The binder covers a surface of a DWNN domain-containing protein from Percomorphaceae made up of an early loop, an arginine-bearing strand and a partly helical tail.

Target: MAHIHYKFASKRSPDTVIFDGPHITLQELKRLIMEREKLRSGDCDLQITNSQTKEEFTDGEGLIAKGSSVIVRRIPVVGARSSSNSKIRNMYVFSRSSHM

Starting 82-residue minibinder: RNMTEKEIDKYYNKTLELLEEAPLLSKEELIELARDVASDFLWDYGEEYEDELSDEETKNTVKAFAKIRDKLIKLIYKEKLQ

Modelled complex:
């Protein structure tokens, strides 16, 4: 019944997750998006930003109102154990950081 | 391992597709979009070929993406300003 509209920052095609009630927590929103996108929480985390205000949601128990539109980005998982995550993290940091 | 021409063309064409909305985007929005596309391609490239890359090759790959990204930003912005 209730919807959150999301779009990956690197894509044009938006999508929607559905839930019951007037709002959803950030951690549950991430779970629903990962499930729909077939992403595993061990492989990545998500950065969720309000598409209108541009402010990042950082509190996992914080509430996001139904009908909100958000921008989604893949980010590295904190505490990853493999060298694969180290290289991906370096590539990600370089591409997001300011550089001359 | 170095990026193939096919991989470069895929990144270039995908970036152009997304930047074609440049008339509607501010300069800052265009730069951010280009950074997001580069990040996504780097993530996927790293997941597929990470075990085939030395640390130096990883650095060179990131630089190659950044150079292409920056050239595309200049091209689109120059055309928008013309």
């Amino acid at each position: 019944m209730a919807h959150i509209h999301y779009k990956f920052a690197s894509k044009r095609s938006p999508d929607t997750v559905i839930f019951d009630g007037p709002h959803i927590t950030l951690q549950e929103l991430k779970r629903l998006i990962m499930e729909r996108e077939k992403l595993r929480s061990g492989d990545c985390d998500l950065q969720i930003t309000n598409s209108q205000t541009k402010e990042e949601f950082t509190d996992g128990e914080g509430l996001i109102a139904k009908g909100s539109s958000v921008i989604v980005r893949r980010i590295p998982v904190v505490g990853a154990r493999s060298s694969s995550n180290s290289k991906i993290r370096n590539m990600y940091v370089f591409s997001r950081s300011s550089h001359m | 391992r170095n990026m193939t021409e096919k991989e470069i063309d895929k990144y270039y064409n995908k970036t152009l597709e997304l930047l074609e909305e440049a008339p509607l985007l501010s300069k800052e929005e265009l730069i951010e979009l280009a950074r997001d596309v580069a990040s996504d391609f780097l993530w996927d490239y790293g997941e597929e070929y990470e075990d085939e890359l030395s640390d130096e090759e990883t650095k060179n790959t990131v630089k190659a993406f950044a150079k292409i990204r920056d050239k595309l930003i200049k091209l689109i912005y120059k055309e928008k300003l013309q």

All structures and outcomes here are computed, not measured, so read each binding effect as a prediction. Each mutant is built on and compared with the reference, the best design so far. Swapped residues belong to the binder, and the partners they touch belong to the target.

## Mutant 1

Problem: Glu21 (helix 1) and Asp44 (helix 2) form salt bridges with Arg12 and Arg74 respectively; Arg69 (helix 3) grazes Ser95. Should I expect Glu21→Arg/Asp44→Gly/Arg69→Lys to leave binding intact, or change it?

Solution: Expect a change for the worse. No reliable pose emerges, perhaps because two target arginines lose their acidic partners.

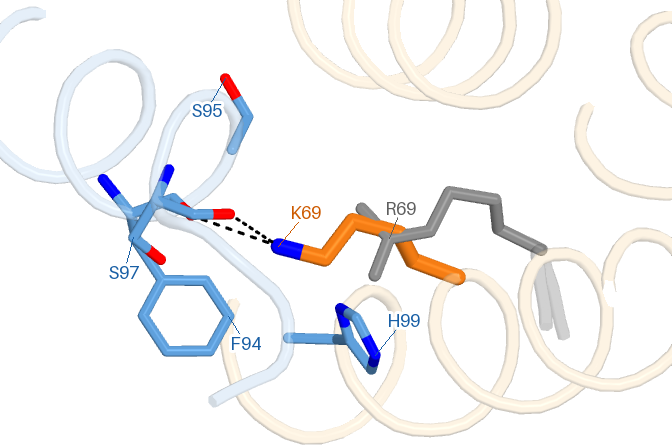
Arg69→Lys near target Phe94 and Ser95, with the old side chain gray, the new orange and target residues blue. In every panel, a dashed line is a polar contact in that particular model; the text goes by what most predictions agree on, which may be fewer bonds.

## Mutant 2

Problem: Asp36 (helix 2) touches Ala9 and pairs with Arg73 and Arg96; Asp55 (helix 3) brushes Lys87. Which way does Asp36→Ser/Asp55→Glu shift predicted affinity?

Solution: Sharply upward; this becomes the reference. Ser36 rests against Arg73, and Glu55 still brushes Lys87. Binder Leu18, Val37 and Asp40 gain contacts with Ser10, Ala9 and Phe8 respectively, suggesting that closer seating on the loop outweighs the lost salt bridges.

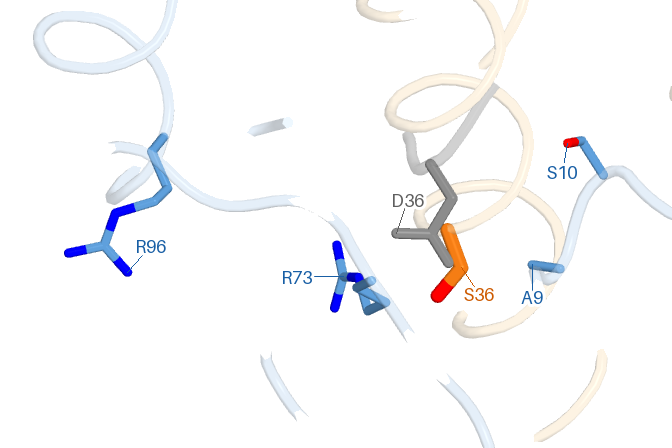
Asp36→Ser near target Ala9, Arg73 and Arg96.

## Mutant 3

Problem: Leu18 (helix 1) touches Ser10; in helix 3, Glu55 grazes Lys87 and Phe65 lacks a steady partner. Is Leu18→Met/Glu55→Ala/Phe65→Leu expected to keep, gain or lose binding?

Solution: Likely to lose it heavily. Docking becomes uncertain, possibly through altered packing against the loop or within the binder.

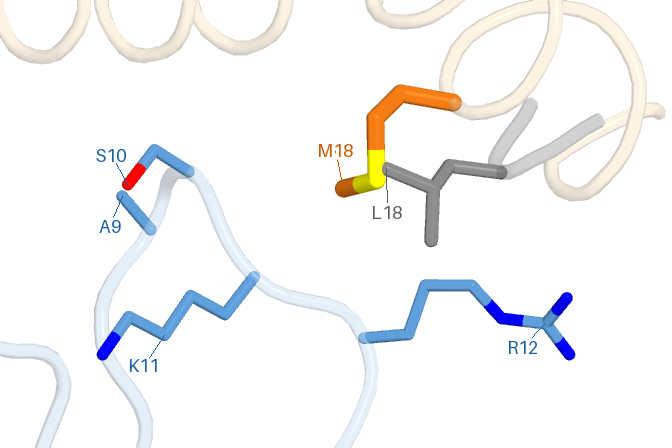
Leu18→Met near target Ser10 and Arg12.

## Mutant 4

Problem: Glu21 pairs with Arg12, Lys59 (helix 3) touches Met91, and Arg69 has no lasting contact. Should I expect Glu21→Gln/Lys59→Ala/Arg69→Lys to change binding?

Solution: Yes, predicted binding is much worse, with no settled pose. Removing a charge and trimming a packing side chain may both contribute.

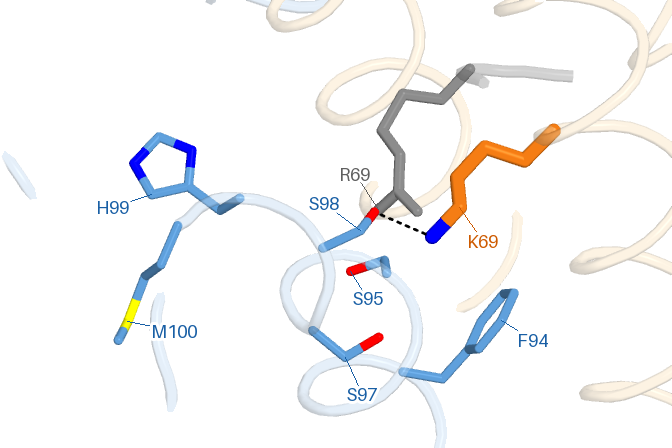
Arg69→Lys near target Phe94, Ser97 and Ser98.

## Mutant 5

Problem: In helix 2, Asp40 hydrogen-bonds to the Ala9 and Ser10 backbone and pairs with Arg74; Glu50 skims Ser84, Asn85 and Lys87. Which way does Asp40→Lys/Glu50→Ala shift affinity?

Solution: Downward; affinity likely plunges. Placement is unreliable, plausibly because lysine cannot accept those hydrogen bonds and repels Arg74.

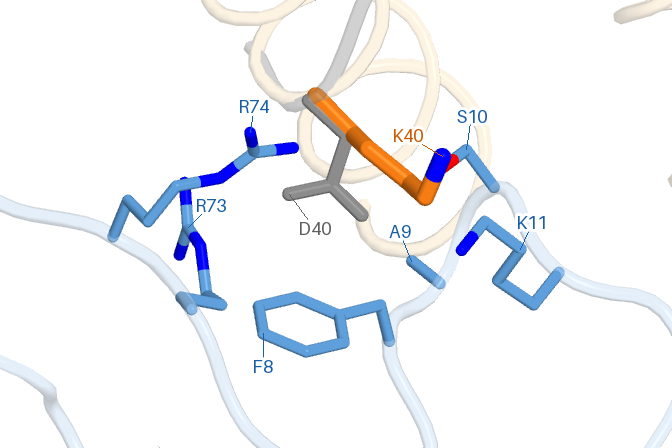
Asp40→Lys overlaid on the reference pose, near target Ala9, Ser10 and Arg74.

## Mutant 6

Problem: In helix 2, Val37 touches Ala9 and Ser10; Trp43 lies against Cys44, Arg74, Ile75, Pro76 and Arg89. Should Val37→Ile/Trp43→Phe keep, gain or lose binding?

Solution: Likely to lose much of it. No convincing complex forms. Phenylalanine is smaller and cannot make tryptophan's hydrogen bond to the Arg74 backbone, which may explain the loss.

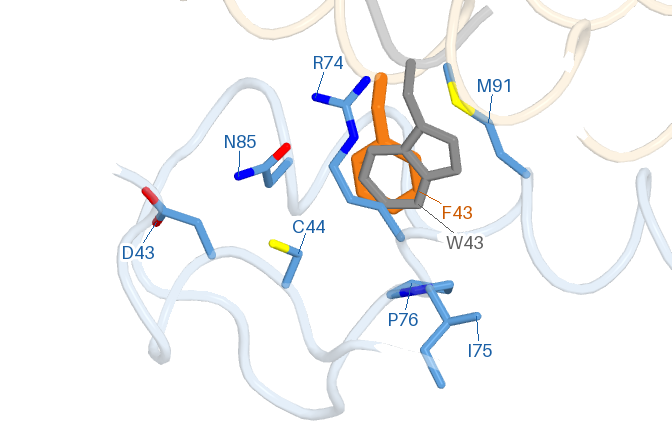
Trp43→Phe near target Cys44, Arg74 and Ile75.

## Mutant 7

Problem: Ser36 touches Arg73, Thr58 (helix 3) meets Ile88 and Met91, and Arg69 lacks a partner. Should Ser36→Asp/Thr58→Val/Arg69→Ala leave binding intact?

Solution: No, modelled binding worsens greatly. Asp36 regains its Arg73 salt bridge and Val58 meets Lys87 and Met91, but the binder shifts. Losing the loop contacts gained in mutant 2 is the probable cost.

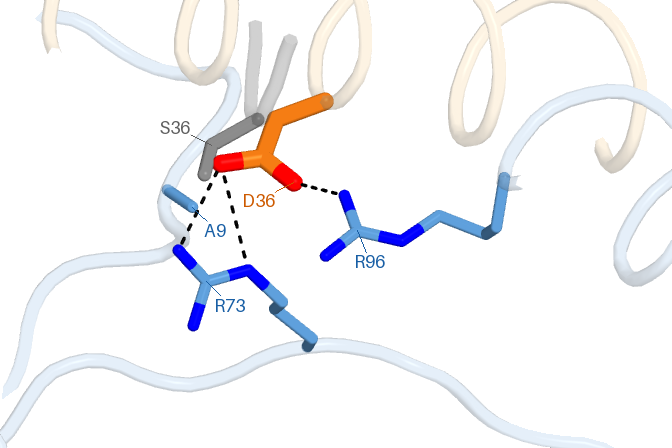
Ser36→Asp near target Ala9, Arg73 and Arg96.

## Mutant 8

Problem: Trp43 grips the strand around Arg74; Arg69 and Leu75 (helix 3) have no steady partners. Where does Trp43→Phe/Arg69→Lys/Leu75→Ile send predicted affinity?

Solution: Far downward, without a dependable pose. Suspicion again falls on losing tryptophan, though that swap is never tested alone.

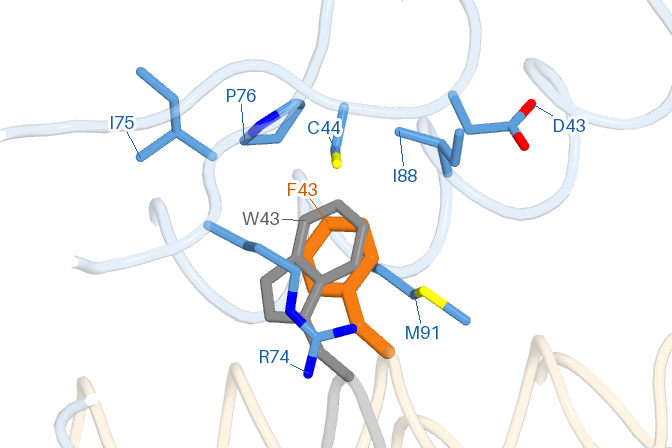
Trp43→Phe near target Arg74, Ile75 and Pro76.

## Mutant 9

Problem: Glu17 (helix 1) pairs with Arg12, while Arg69 remains unengaged. Is Glu17→Asp/Arg69→Lys expected to keep, gain or lose binding?

Solution: Likely to lose it heavily, with docking unresolved. Both charges are preserved, so side-chain reach or shape may matter.

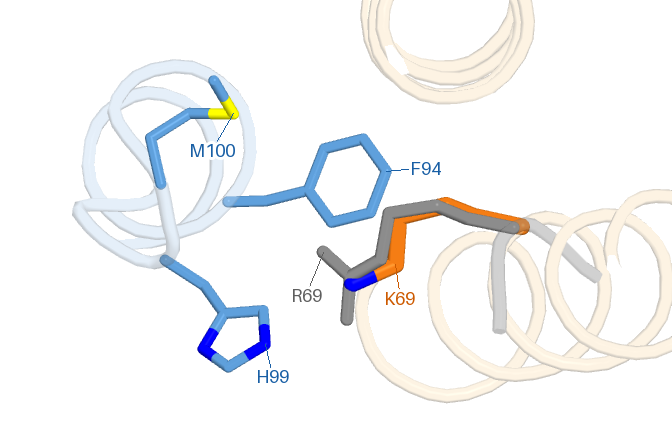
Arg69→Lys near target Phe94, His99 and Met100.

## Mutant 10

Problem: Starting from that same Glu17 salt bridge and unengaged Arg69, should I expect Glu17→Trp/Arg69→His to change binding?

Solution: Expect a large change for the worse. Trp17 leans on Arg12, and His69 grazes Tyr92 and Arg96. The binder shifts and sheds mutant 2's added loop contacts, suggesting that bulk cannot replace the charge pair.

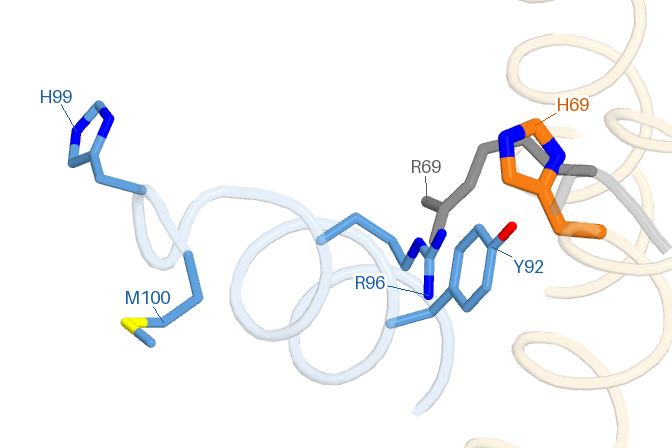
Arg69→His near target Tyr92 and Arg96.

## Mutant 11

Problem: Asp40 links the target loop to Arg74, and Glu50 skims the tail. Which way does Asp40→Glu/Glu50→Asp shift affinity?

Solution: Downward; affinity likely drops steeply. Asp50 gains hydrogen bonds to Ser86, Lys87 and Ile88, but Glu40 keeps only the Arg74 salt bridge. Its extra carbon probably spoils the fit against the loop.

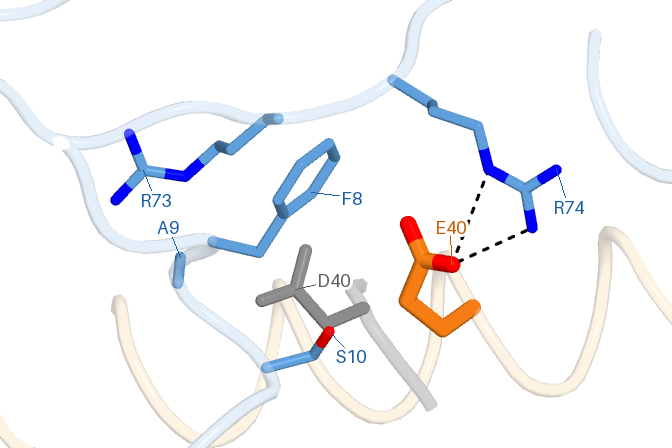
Asp40→Glu near target Phe8, Ser10 and Arg74.

## Mutant 12

Problem: Asn13 (helix 1) lacks a partner, Val37 touches Ala9 and Ser10, and Thr58 meets Ile88 and Met91. Should Asn13→Lys/Val37→Ile/Thr58→Val keep, gain or lose binding?

Solution: Likely to gain binding; this becomes the reference. Lys13 makes no steady contact, Ile37 touches Ala9, and Val58 meets Lys87. These contacts do not explain the gain.

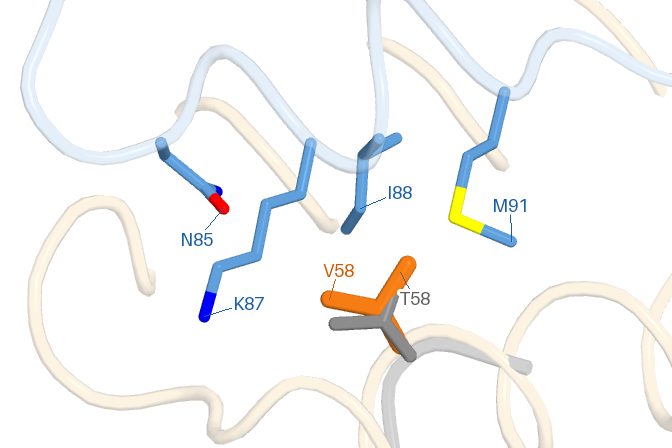
Thr58→Val near target Lys87, Ile88 and Met91.

## Mutant 13

Problem: Phe41 (helix 2) rests on Ser10; neighbouring Leu42 and helix 3's Val62 lack steady partners. Should Phe41→His/Leu42→Tyr/Val62→Ala leave binding intact?

Solution: No, computed binding is much worse. Tyr42 reaches Met91 and Phe94, and Ala62 meets Val93, but His41 only brushes Ser10. Poorer packing at the loop or between the binder's helices may be responsible.

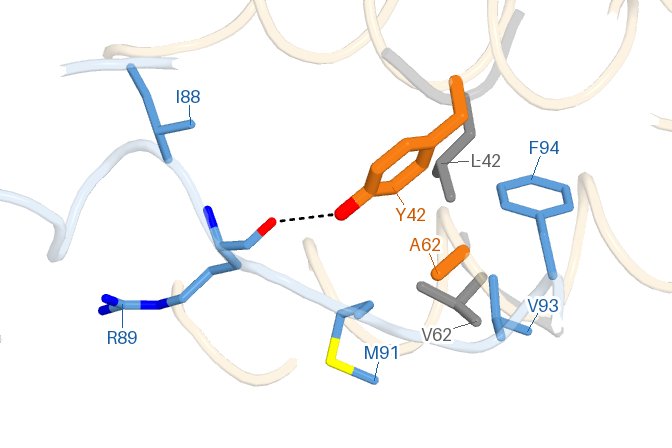
Leu42→Tyr/Val62→Ala near target Met91, Val93 and Phe94.

## Mutant 14

Problem: Ser36 now grazes Ala9 and Arg73; Ser54, in a binder loop, has no lasting contact. Where does Ser36→Ala/Ser54→Asp send predicted affinity?

Solution: Far downward, with no trustworthy pose. Such sparse contacts leave the loss unexplained.

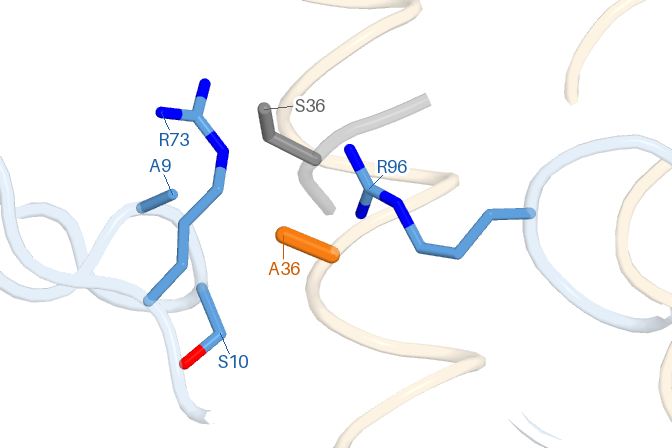
Ser36→Ala near target Ala9 and Arg73.

## Mutant 15

Problem: Leu18 lies against Ser10 and Arg12; Glu29 (helix 2) lacks a partner. Is Leu18→Gly/Glu29→Tyr expected to keep, gain or lose binding?

Solution: Likely to lose a great deal. Placement becomes uncertain, perhaps because glycine removes loop packing and loosens helix 1.

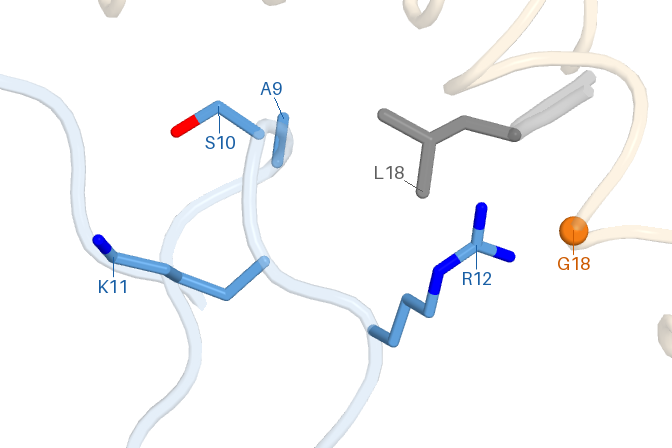
Leu18→Gly overlaid on the reference pose, near target Ser10 and Arg12.

## Mutant 16

Problem: In helix 2, Arg35 brushes Arg73, Ser98 and Met100, while Gly46 has no steady contact. Should I expect Arg35→Ser/Gly46→Leu to change binding?

Solution: Expect a change for the better; this becomes the reference. Ser35 grazes Arg73, and Leu46 nestles against Lys87 and Met91. Binder Glu50 and Glu55 gain salt bridges to Lys87 and Arg89 respectively. Leucine plausibly fills a gap and steadies the helix, while serine may ease repulsion from Arg73.

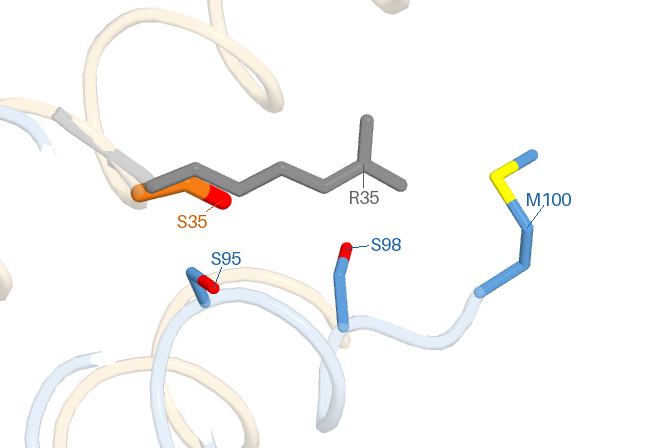
Arg35→Ser near target Ser95, Ser98 and Met100.

## Mutant 17

Problem: Val58 now touches Asn90; Arg69 hydrogen-bonds to Ser97 and rests on Ser98. Which way does Val58→Asp/Arg69→Leu shift affinity?

Solution: Downward; affinity likely drops. Asp58 pairs with Lys87, but Leu69 finds no steady partner and the pose moves. Binder Leu42 loses Phe94 and Leu46 loses Met91, so lost packing and hydrogen bonds probably outweigh the new salt bridge.

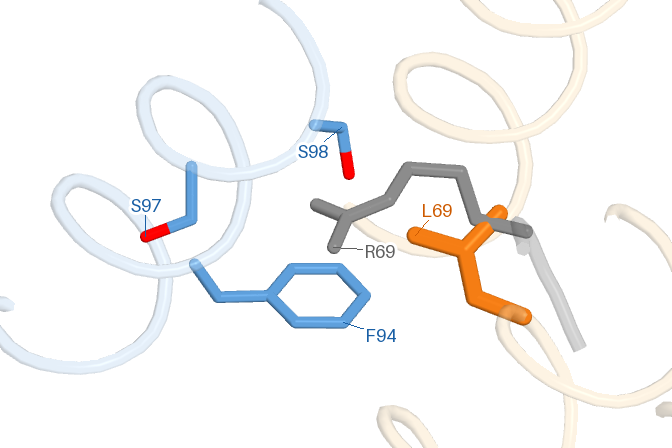
Arg69→Leu near target Phe94, Ser97 and Ser98.

## What the target wants

The best design is mutant 16, predicted to bind far better than the start. It carries Asn13→Lys/Arg35→Ser/Asp36→Ser/Val37→Ile/Gly46→Leu/Asp55→Glu/Thr58→Val.

Final sequence: RNMTEKEIDKYYKKTLELLEEAPLLSKEELIELASSIASDFLWDYLEEYEDELSEEEVKNTVKAFAKIRDKLIKLIYKEKLQ

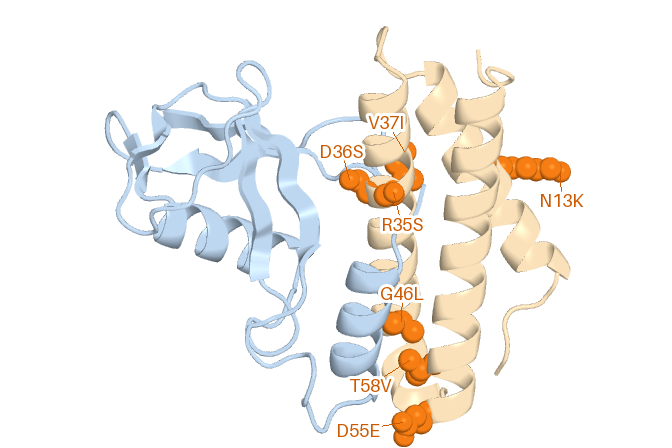
The final complex, target pale blue and binder pale orange, with side chains that differ from the start as orange spheres.

Because swaps always come in groups, individual preferences are inferences. The predictions favor an interface centred on binder helix 2: a short acid, Asp40, joining the target's loop backbone to Arg74, and a large hydrogen-bonding aromatic, Trp43, against the strand.

Around these, they favor hydrophobic binder residues: Leu18, Ile37 and Phe41 on the loop, and Leu42, Leu46 and Val62 against the tail around target Met91 and Phe94. Binder acids meet the target's positive charges, with Glu17 and Glu21 at Arg12, Glu32 at Arg73, Asp44 and Glu47 at Arg74, Glu50 at Lys87, and Glu55 at Arg89. At binder position 36, however, the favored designs carry serine rather than aspartate or alanine.

The predictions argue against lengthening Asp40 or reversing its charge, shrinking Trp43 or Leu18, removing the acids facing target Arg12, and adding a salt bridge at the expense of packing.